Minibinder against an Rrf2 family transcriptional regulator: design notes

The target is a bacterial Rrf2 family transcriptional regulator, a member of a family of DNA-binding proteins that control gene expression. The chain modelled here may be one domain of it. The binder is a minibinder of three helices joined by short loops.

Target sequence: MKLSTRGRYALRAMIDLAQNQYNNLQPISLRDISLRQDISLQYLEQLFNKLKKADLVKSTRGAGGGYLLAKEAERINAGNIIRAVEGPIVLVDCILAGKKINKDSPKRCKKIEDCTIRVLLEEVTQRINQTLDAVSLKDLCKIAQKIKEGQKDER
Starting design: GASPAVRALLRRMAPAILEVMRRFGLRGRPRLAAEILRRVLGDDDGEYAEEVEEIIREVARELRQ

Structure prediction before any mutation:
């Protein structure tokens, strides 16, 4: 199972949920998303467990149970969705392997501090997270809708 | 290929990567930028390697880097 598959499927599933919830104002079943997006029901259950733990979706009870967005699509962003199912977006394994750099400790690892590649990748990581956080689920829905309208006009 | 939403995200992240690389003196390194972007996607198998590099090169030309 590819890690990039998880993020891609989560984005597609969240776009589907937002578009269909907007149209009907009713909970959306994972089975319906599964059929529309061609993603296995079992895989969607795994994704939605993580999305629910991150407070991006909420489940509903009773007949016709399903999922709703936990907050407005404008307040959910691509960064939220990706991190919920993939974990932190980090580019340097030595940051993770070094646990965390304690700036107050006089015994910090000097190679980690002096690594130009580490500093580069930390700044890239920060910028990437900022970029993803600036793209709302509402924006993603608009992008998906514009492409469908363009295909329709092309005949 | 990447979905339209994923492709749109890639196109927004590419300038951010290229700008940081420029500040570190790493101009003209589209393969390195593409590798960084692939790591963001978690594309360990290289499924999107060609598409990611294409996007990086397109954005770099638009930024004239």
């Amino acid at each position: 199972m590819k890690l990039s598959t998880r993020g891609r499927y989560a984005l597609r599933a969240m776009i589907d949920l937002a578009q269909n919830q907007y149209n009907n104002l009713q909970p959306i079943s994972l089975r319906d998303i599964s059929l529309r997006q061609d993603i296995s029901l079992q895989y969607l259950e795994q994704l939605f467990n993580k999305l629910k733990k991150a407070d991006l979706v909420k489940s509903t009870r009773g007949a016709g149970g399903g999922y709703l967005l936990a907050k407005e699509a404008e307040r959910i962003n691509a960064g939220n969705i990706i991190r919920a199912v993939e974990g932190p977006i980090v580019l340097v394994d030595c940051i993770l392997a070094g646990k965390k750099i304690n700036k107050d400790s006089p015994k910090r690892c000097k190679k980690i501090e002096d690594c130009t590649i580490r500093v580069l990748l930390e700044e890239v990581t920060q910028r990437i997270n900022q970029t993803l956080d600036a793209v709302s689920l509402k924006d993603l829905c608009k992008i998906a809708q514009k492409i469908k309208e363009g295909q329709k006009d092309e005949r | 290929g990447a979905s339209p939403a994923v492709r749109a995200l890639l196109r927004r992240m590419a300038p951010a990567i290229l700008e940081v690389m420029r500040r570190f003196g790493l101009r003209g390194r589209p393969r390195l930028a593409a590798e960084i972007l692939r790591r963001v996607l978690g594309d360990d198998d290289g499924e999107y390697a060609e598409e990611v590099e294409e996007i990086i090169r397109e954005v770099a030309r638009e930024l004239r880097q």

Wherever this page speaks of an effect on binding, it means a computer's prediction; the structures are computed too, and nothing here has been measured.

In the starting model, binder helix 1 does most of the work. It lies against a largely greasy surface built from the target's first helix and its C-terminal helices. Binder L9 sits deepest in apolar company, against target L11, A78, L132, V135 and L140. M13 and I17 continue along target I128, and F24 covers target T116, V119, L120 and E123 at the far end. Binder P4, V6 and A8 reach target I147, R8 and I143. Helix 2 adds I36 against target L121 and V40 against target L91 and I128. Charge matters at the edges: binder R23 pairs with target E123, and Y48, in the loop before helix 3, hydrogen-bonds to target R8. Helix 3 mostly faces away.

Each variant below is built on the parent sequence, meaning the best design so far, and is compared with it.

1. The variant combines G1S+S3E+L10Y+R39M. In the parent sequence, G1, S3 and L10 have no steady contact with the target, and R39 only grazes target L91. Logged G1S+S3E+L10Y+R39M. Predicted affinity for the target: improved. All four edits are carried forward. E3 now forms salt bridges with target R8 and R12, Y10 rests on target L3 and R8, and M39 sits against target L121, while S1 makes only a faint contact with Q37. Neighbouring A2 also settles against target R12 and I15, and its backbone hydrogen-bonds to Q37. A likely contributor is the new acid facing two target arginines, though the edits are not separated.

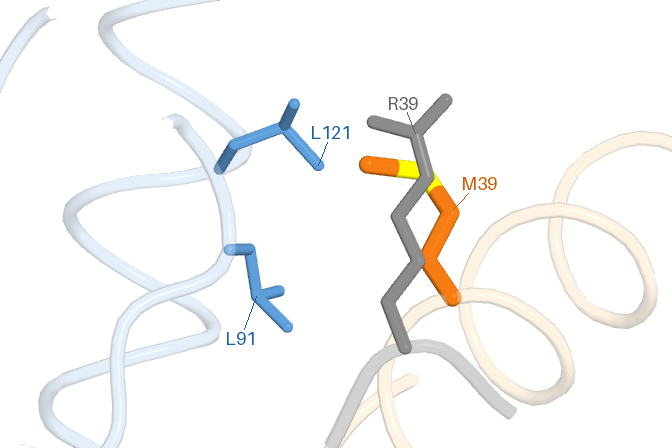
Close-up of R39M, with the old side chain in gray, the new one in orange and target residues L91 and L121 in blue. Only one of the repeated predictions is pictured each time, with dashes for its possible hydrogen bonds; the text counts only contacts that most of the models share.

2. The variant is A2G+L9Y+R12E. A2 touches target R12 and I15 and holds Q37 through its backbone, L9 fills the apolar pocket around target A78, L132, V135 and L140, and R12 lies along target V135. It seems that A2G+L9Y+R12E, when placed in the parent sequence, is strongly unfavorable to predicted binding. The parent sequence stays. The model gives no trustworthy placement, so no new contacts can be read. One possible reason is that tyrosine brings extra size and a polar hydroxyl into a pocket that held leucine, but the other edits may share the blame.

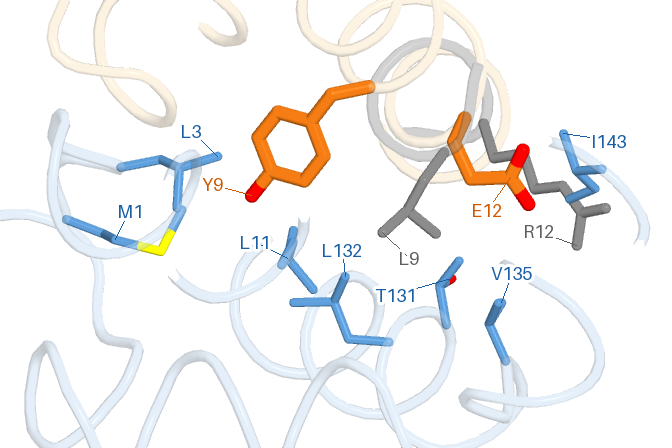
Close-up of L9Y and R12E near target residues L11, L132, V135 and I143.

3. The variant is A2N+M13L. A2 has the contacts just described, and M13 touches target L3 and I128. Judged against the parent sequence, A2N+M13L confers improved predicted binding to the target. Both edits are kept. The N2 side chain hydrogen-bonds to the backbone of target R12, while the binder's own backbone at this position keeps its bond to Q37. L13 gives up target L3 but nestles against I128, T131 and L132. The gain plausibly owes something to asparagine's polar side chain, which can make a hydrogen bond that alanine cannot; the share due to L13 is unknown.

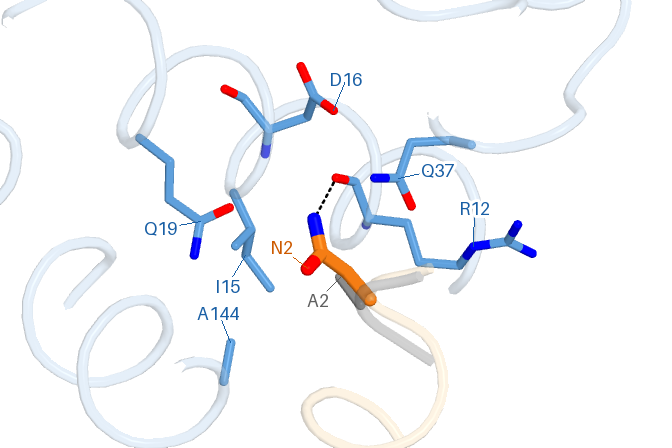
Close-up of A2N near target residues R12, I15 and Q37.

4. The variant is A5T+R64A. A5 touches target A144, and R64, near the end of helix 3, touches nothing on the target. If A5T+R64A is introduced, the predicted verdict for binding is essentially no change. The parent sequence keeps A5 and R64. T5 reaches more of the target than alanine did, adding I15, L140 and I143 to A144, while A64 remains free of contact. The contacts do not explain why this wider reach brings no predicted gain.

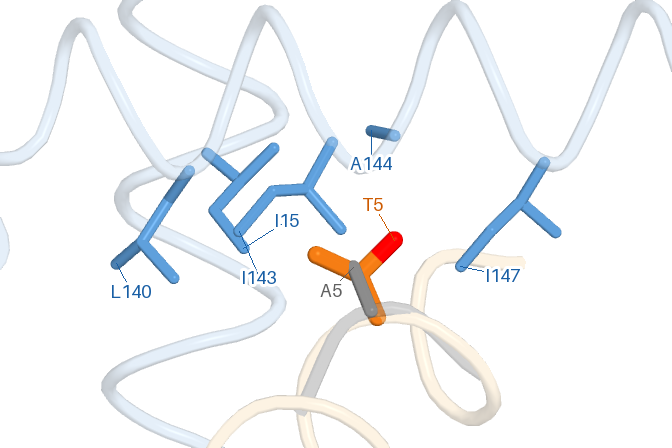
Close-up of A5T near target residues I15, L140, I143 and A144.

5. The variant is A5F+V20I+V40I+D44E. A5 sits by target A144, V20 lies against target E123, V124 and R127, V40 meets target L91 and I128, and D44 is clear of the target. Logged A5F+V20I+V40I+D44E. Predicted affinity for the target: much worsened. None of the edits is retained. The pose is too uncertain to give contacts. Phenylalanine is far bulkier than alanine and may be too large for the space at position 5, but this combination cannot prove it.

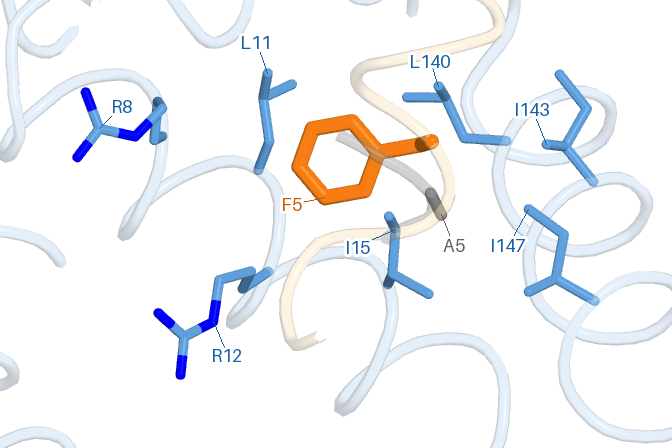
Close-up of A5F near target residues I15, L140, I143 and I147.

6. The variant is E3S+L9R+R12Q. E3 forms the salt bridges with target R8 and R12, L9 occupies the pocket lined by target L11, A78, L132, V135 and L140, and R12 has light contact with target T131, V135 and I143. It seems that E3S+L9R+R12Q, when placed in the parent sequence, is highly unfavorable to predicted binding. The parent sequence is unchanged. Again the model does not settle on a reliable pose. A positive charge at position 9, among apolar target residues, is a reasonable suspect, though the loss of E3 and R12 cannot be separated from it.

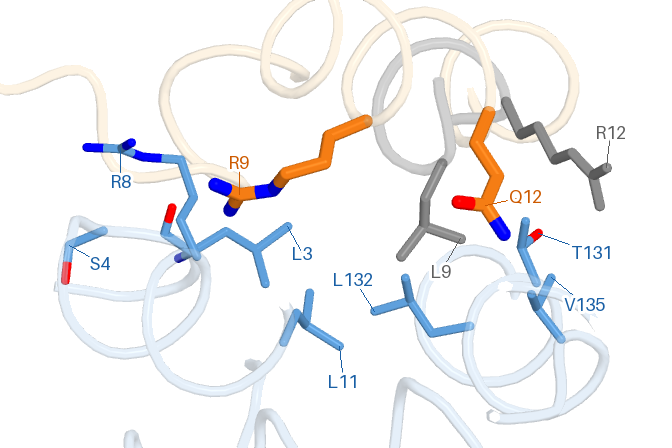
Close-up of L9R and R12Q, laid onto the parent pose, near target residues L11, T131, L132 and V135.

7. The variant is P4L+A16I. P4 rests on target I147, and A16 on target R127. Judged against the parent sequence, P4L+A16I confers diminished predicted binding to the target. P4 and A16 stay. L4 still meets I147, and I16 touches T131 as well as R127. Y48 also regains its hydrogen bond to target R8. Against that, the backbone bond from N2 to target Q37 disappears, L9 loses A78 and V20 loses R127. The lost hydrogen bond may be part of the cause, but the contact changes are mixed and do not settle it.

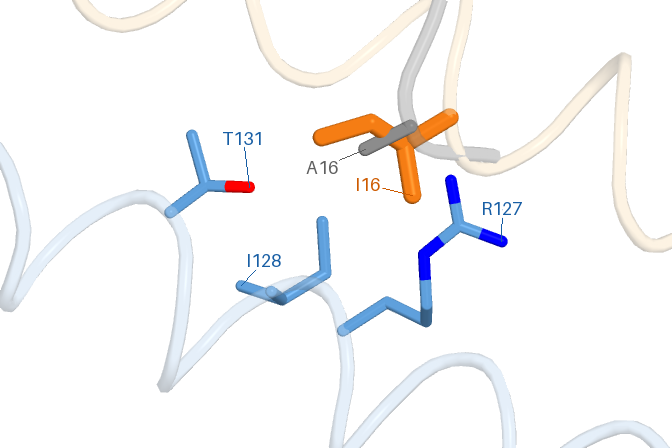
Close-up of A16I near target residues R127, I128 and T131.

8. The variant is A5T+V6I+P15R. A5 touches target A144, V6 lies against target R8, L11 and R12, and P15 has no target contact. If A5T+V6I+P15R is introduced, the predicted verdict for binding is improvement. All three edits enter the parent sequence. T5 spans target I15, L140, I143 and A144, I6 stays on L11 and R12, and R15 still touches nothing. Elsewhere, binder E47 forms a salt bridge with target K2 and Y48 reaches S4, while L9 lets go of A78 and L140. Since A5T made no predicted difference alongside R64A, threonine alone is an unlikely explanation; V6I, P15R or the combination may matter.

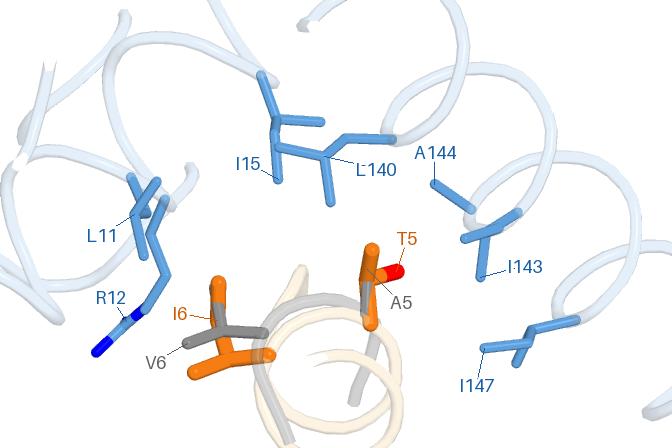
Close-up of A5T and V6I near target residues L11, R12, I15, I143 and A144.

9. The variant is T5V+R29E+D44E. T5 touches target I15, L140, I143 and A144; R29 and D44, both in loops, touch nothing. Logged T5V+R29E+D44E. Predicted affinity for the target: maintained. The parent sequence keeps its residues. V5 meets the same target residues as threonine, and the loop edits remain out of contact, although the E47 salt bridge with target K2 is lost. Valine and threonine are close in size, which probably explains why they exchange so easily here.

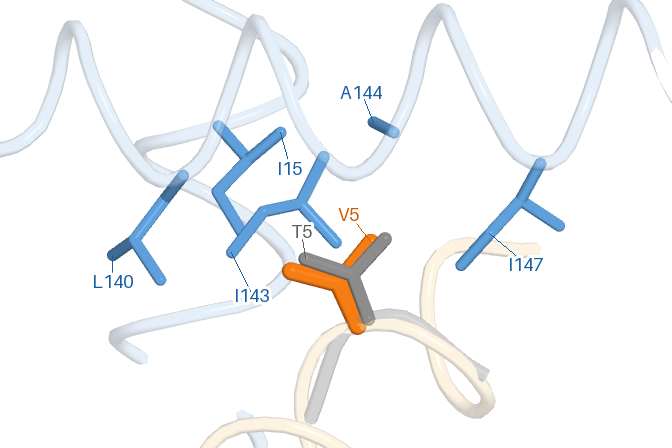
Close-up of T5V near target residues I15, L140, I143 and A144.

10. The variant is I6M+L13M+A16S+F24Y. I6 sits on target L11 and R12, L13 on I128, T131 and L132, A16 on R127, and F24 on V119, L120 and E123. It seems that I6M+L13M+A16S+F24Y, when placed in the parent sequence, is unfavorable to predicted binding. No edit is carried forward. S16 gains a hydrogen bond to target T131, and Y24 gains one to E123 while keeping the phenylalanine's contacts. M6 adds R8, but M13 loses T131. Methionine is more flexible than isoleucine or leucine and may hold these greasy contacts less firmly, though which edit costs most is unresolved.

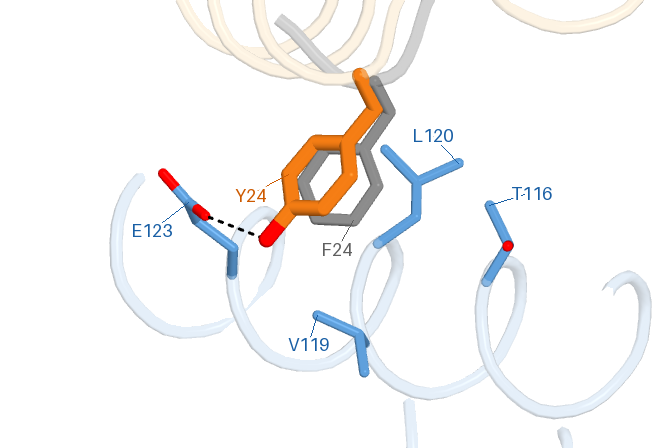
Close-up of F24Y near target residues V119, L120 and E123.

11. The variant is R23E+R64A. R23 has only a weak contact with target E123, and R64 has none with the target. Judged against the parent sequence, R23E+R64A confers no real change in predicted binding to the target. R23 and R64 remain. E23 places a negative charge near the negative E123, which would normally be unhelpful, and A64 is still out of contact. The likely reason for the small effect is that R23 contributed little here to begin with.

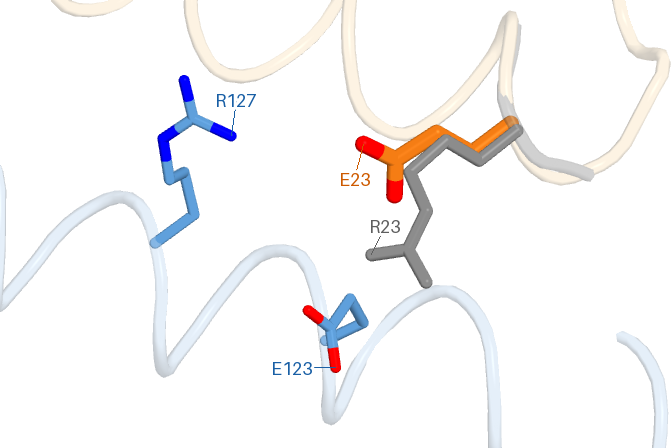
Close-up of R23E near target residues E123 and R127.

12. The variant is I6L+R12N+F24L+Y48N. I6 covers target L11 and R12, R12 lies along V135, F24 covers V119, L120 and E123, and Y48 rests on S4 and R8. If I6L+R12N+F24L+Y48N is introduced, the predicted verdict for binding is impairment. The parent sequence stands. L6 keeps its neighbours and adds R8, but N12 has only light contact with T131 and V135, L24 loses V119, and N48 touches nothing. The salt bridges from E47 to target K2 and from E51 to target R8 also go. Smaller side chains at positions 24 and 48 probably leave less contact, but the edits are not isolated.

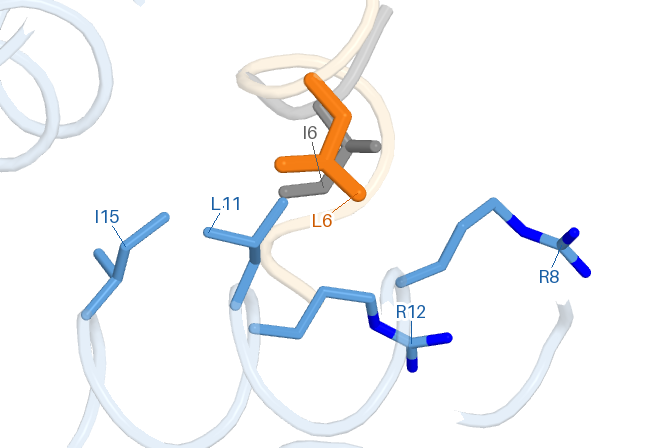
Close-up of I6L near target residues R8, L11 and R12.

13. The variant is A34V+I36L+V52A+R61E. Only I36 touches the target, at L121. Logged A34V+I36L+V52A+R61E. Predicted affinity for the target: maintained. The edits are not adopted. L36 has light contact with target L121 and V124, the other new residues stay clear of the target, and the E47 salt bridge with K2 is absent. Leucine and isoleucine are alike in size and greasiness, which likely makes the exchange at 36 mild.

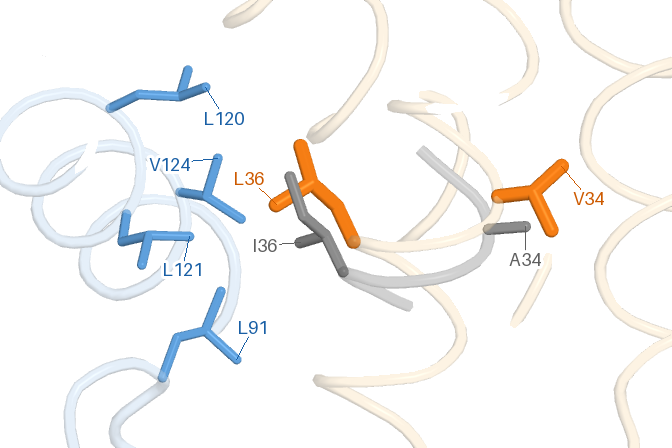
Close-up of I36L and A34V near target residues L91, L121 and V124.

14. The variant is P4H+I6Q+F24M. P4 meets target I147, I6 meets L11 and R12, and F24 covers V119, L120 and E123. It seems that P4H+I6Q+F24M, when placed in the parent sequence, is very unfavorable to predicted binding. All three original residues stay. H4 still touches I147, but Q6 retains only a light contact with R8, and M24 loses E123. N2 also gives up its hydrogen bond to the backbone of target R12, and its side chain bonds to Q37 instead. Polar glutamine is a poor replacement for isoleucine beside L11, a probable but unisolated part of the loss.

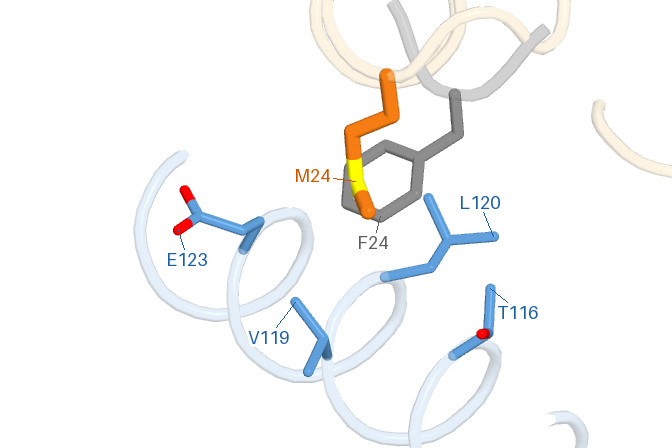
Close-up of F24M near target residues V119, L120 and E123.

15. The variant is L37F+A60R. Neither L37, in helix 2, nor A60, in helix 3, touches the target. Judged against the parent sequence, L37F+A60R confers no meaningful change in predicted binding to the target. L37 and A60 are retained. The new side chains are also out of contact. Nearby, I36 adds target V124 and L41 meets L3, while E47 loses its salt bridge with K2. The simplest reading is that both edits lie away from the interface.

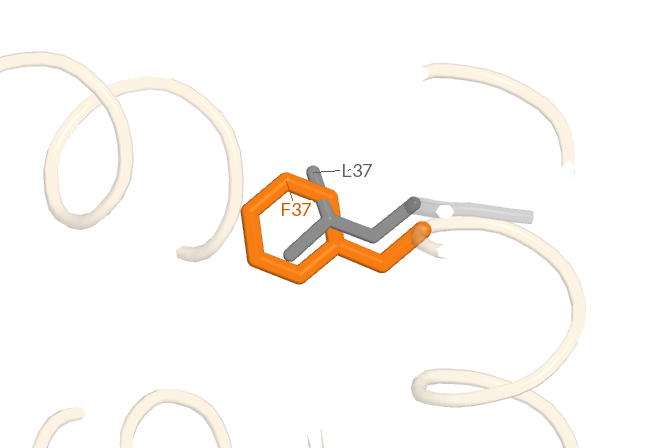
Close-up of L37F, which has no target residue close enough to be drawn.

16. The variant is E3Q+I6L+Y48R. E3 pairs with target R8 and R12, I6 covers L11 and R12, and Y48 rests on S4 and R8. If E3Q+I6L+Y48R is introduced, the predicted verdict for binding is little or no change. The parent sequence keeps E3, I6 and Y48. Q3 only brushes R12, L6 touches R8, L11 and R12, and R48 still lies against R8 despite their like charges. Salt bridges from E47 and E51 vanish, while L41 gains contact with L3 and a backbone hydrogen bond to R8. These gains may offset the lost charge pairing, but that is uncertain.

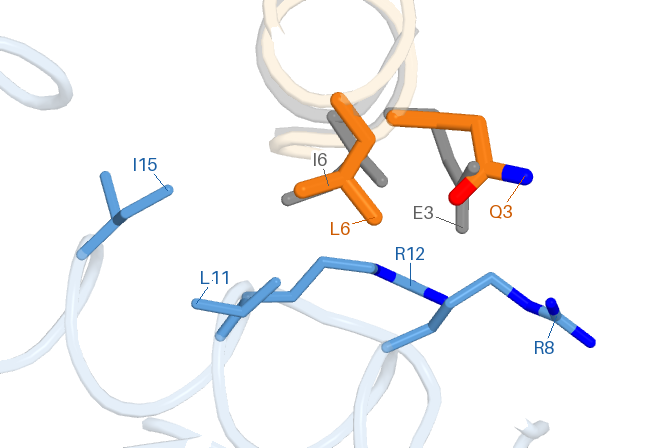
Close-up of I6L and E3Q near target residues R8, L11 and R12.

The best design overall is the variant from paragraph 8, with predicted binding far better than that of the starting design. It differs from the start by G1S+A2N+S3E+A5T+V6I+L10Y+M13L+P15R+R39M.

Final design: SNEPTIRALYRRLARAILEVMRRFGLRGRPRLAAEILRMVLGDDDGEYAEEVEEIIREVARELRQ

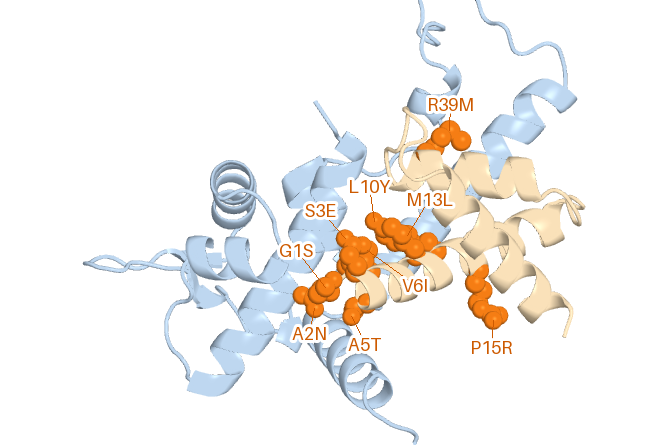
The whole final complex, with the target in pale blue, the binder in pale orange and the side chains that differ from the start as orange spheres.

What this target wants from a binder

The predictions favor a first helix with a continuous greasy face. Keep leucine at position 9: tyrosine and arginine there both appear in variants with large predicted losses, though always beside changes at R12. Leucine also suits position 13, where methionine returns in a weaker variant. Position 6 wants an apolar side chain; isoleucine and leucine both serve, while glutamine appears in a large loss. Position 5 accepts alanine, threonine or valine, but phenylalanine is a risk.

Keep phenylalanine at 24, since tyrosine, leucine and methionine all come with predicted losses, never tested alone. The same caution favors proline at 4, arginine at 12 and alanine at 16.

At the rim, asparagine at 2 offers hydrogen bonds to the target's first helix. An acid at 3 suits target R8 and R12, but glutamine is tolerated in one combination, so the charge may not be essential. Position 48 seems to need a side chain long enough to reach R8. The E47 salt bridge looks dispensable, as it disappears in several variants with unchanged predictions.

Positions 29, 34, 37, 44, 52, 60, 61 and 64 make no target contact, and edits there look largely neutral. Effort is better spent on helix 1, avoiding charge or excess bulk where it meets the target's greasy surface.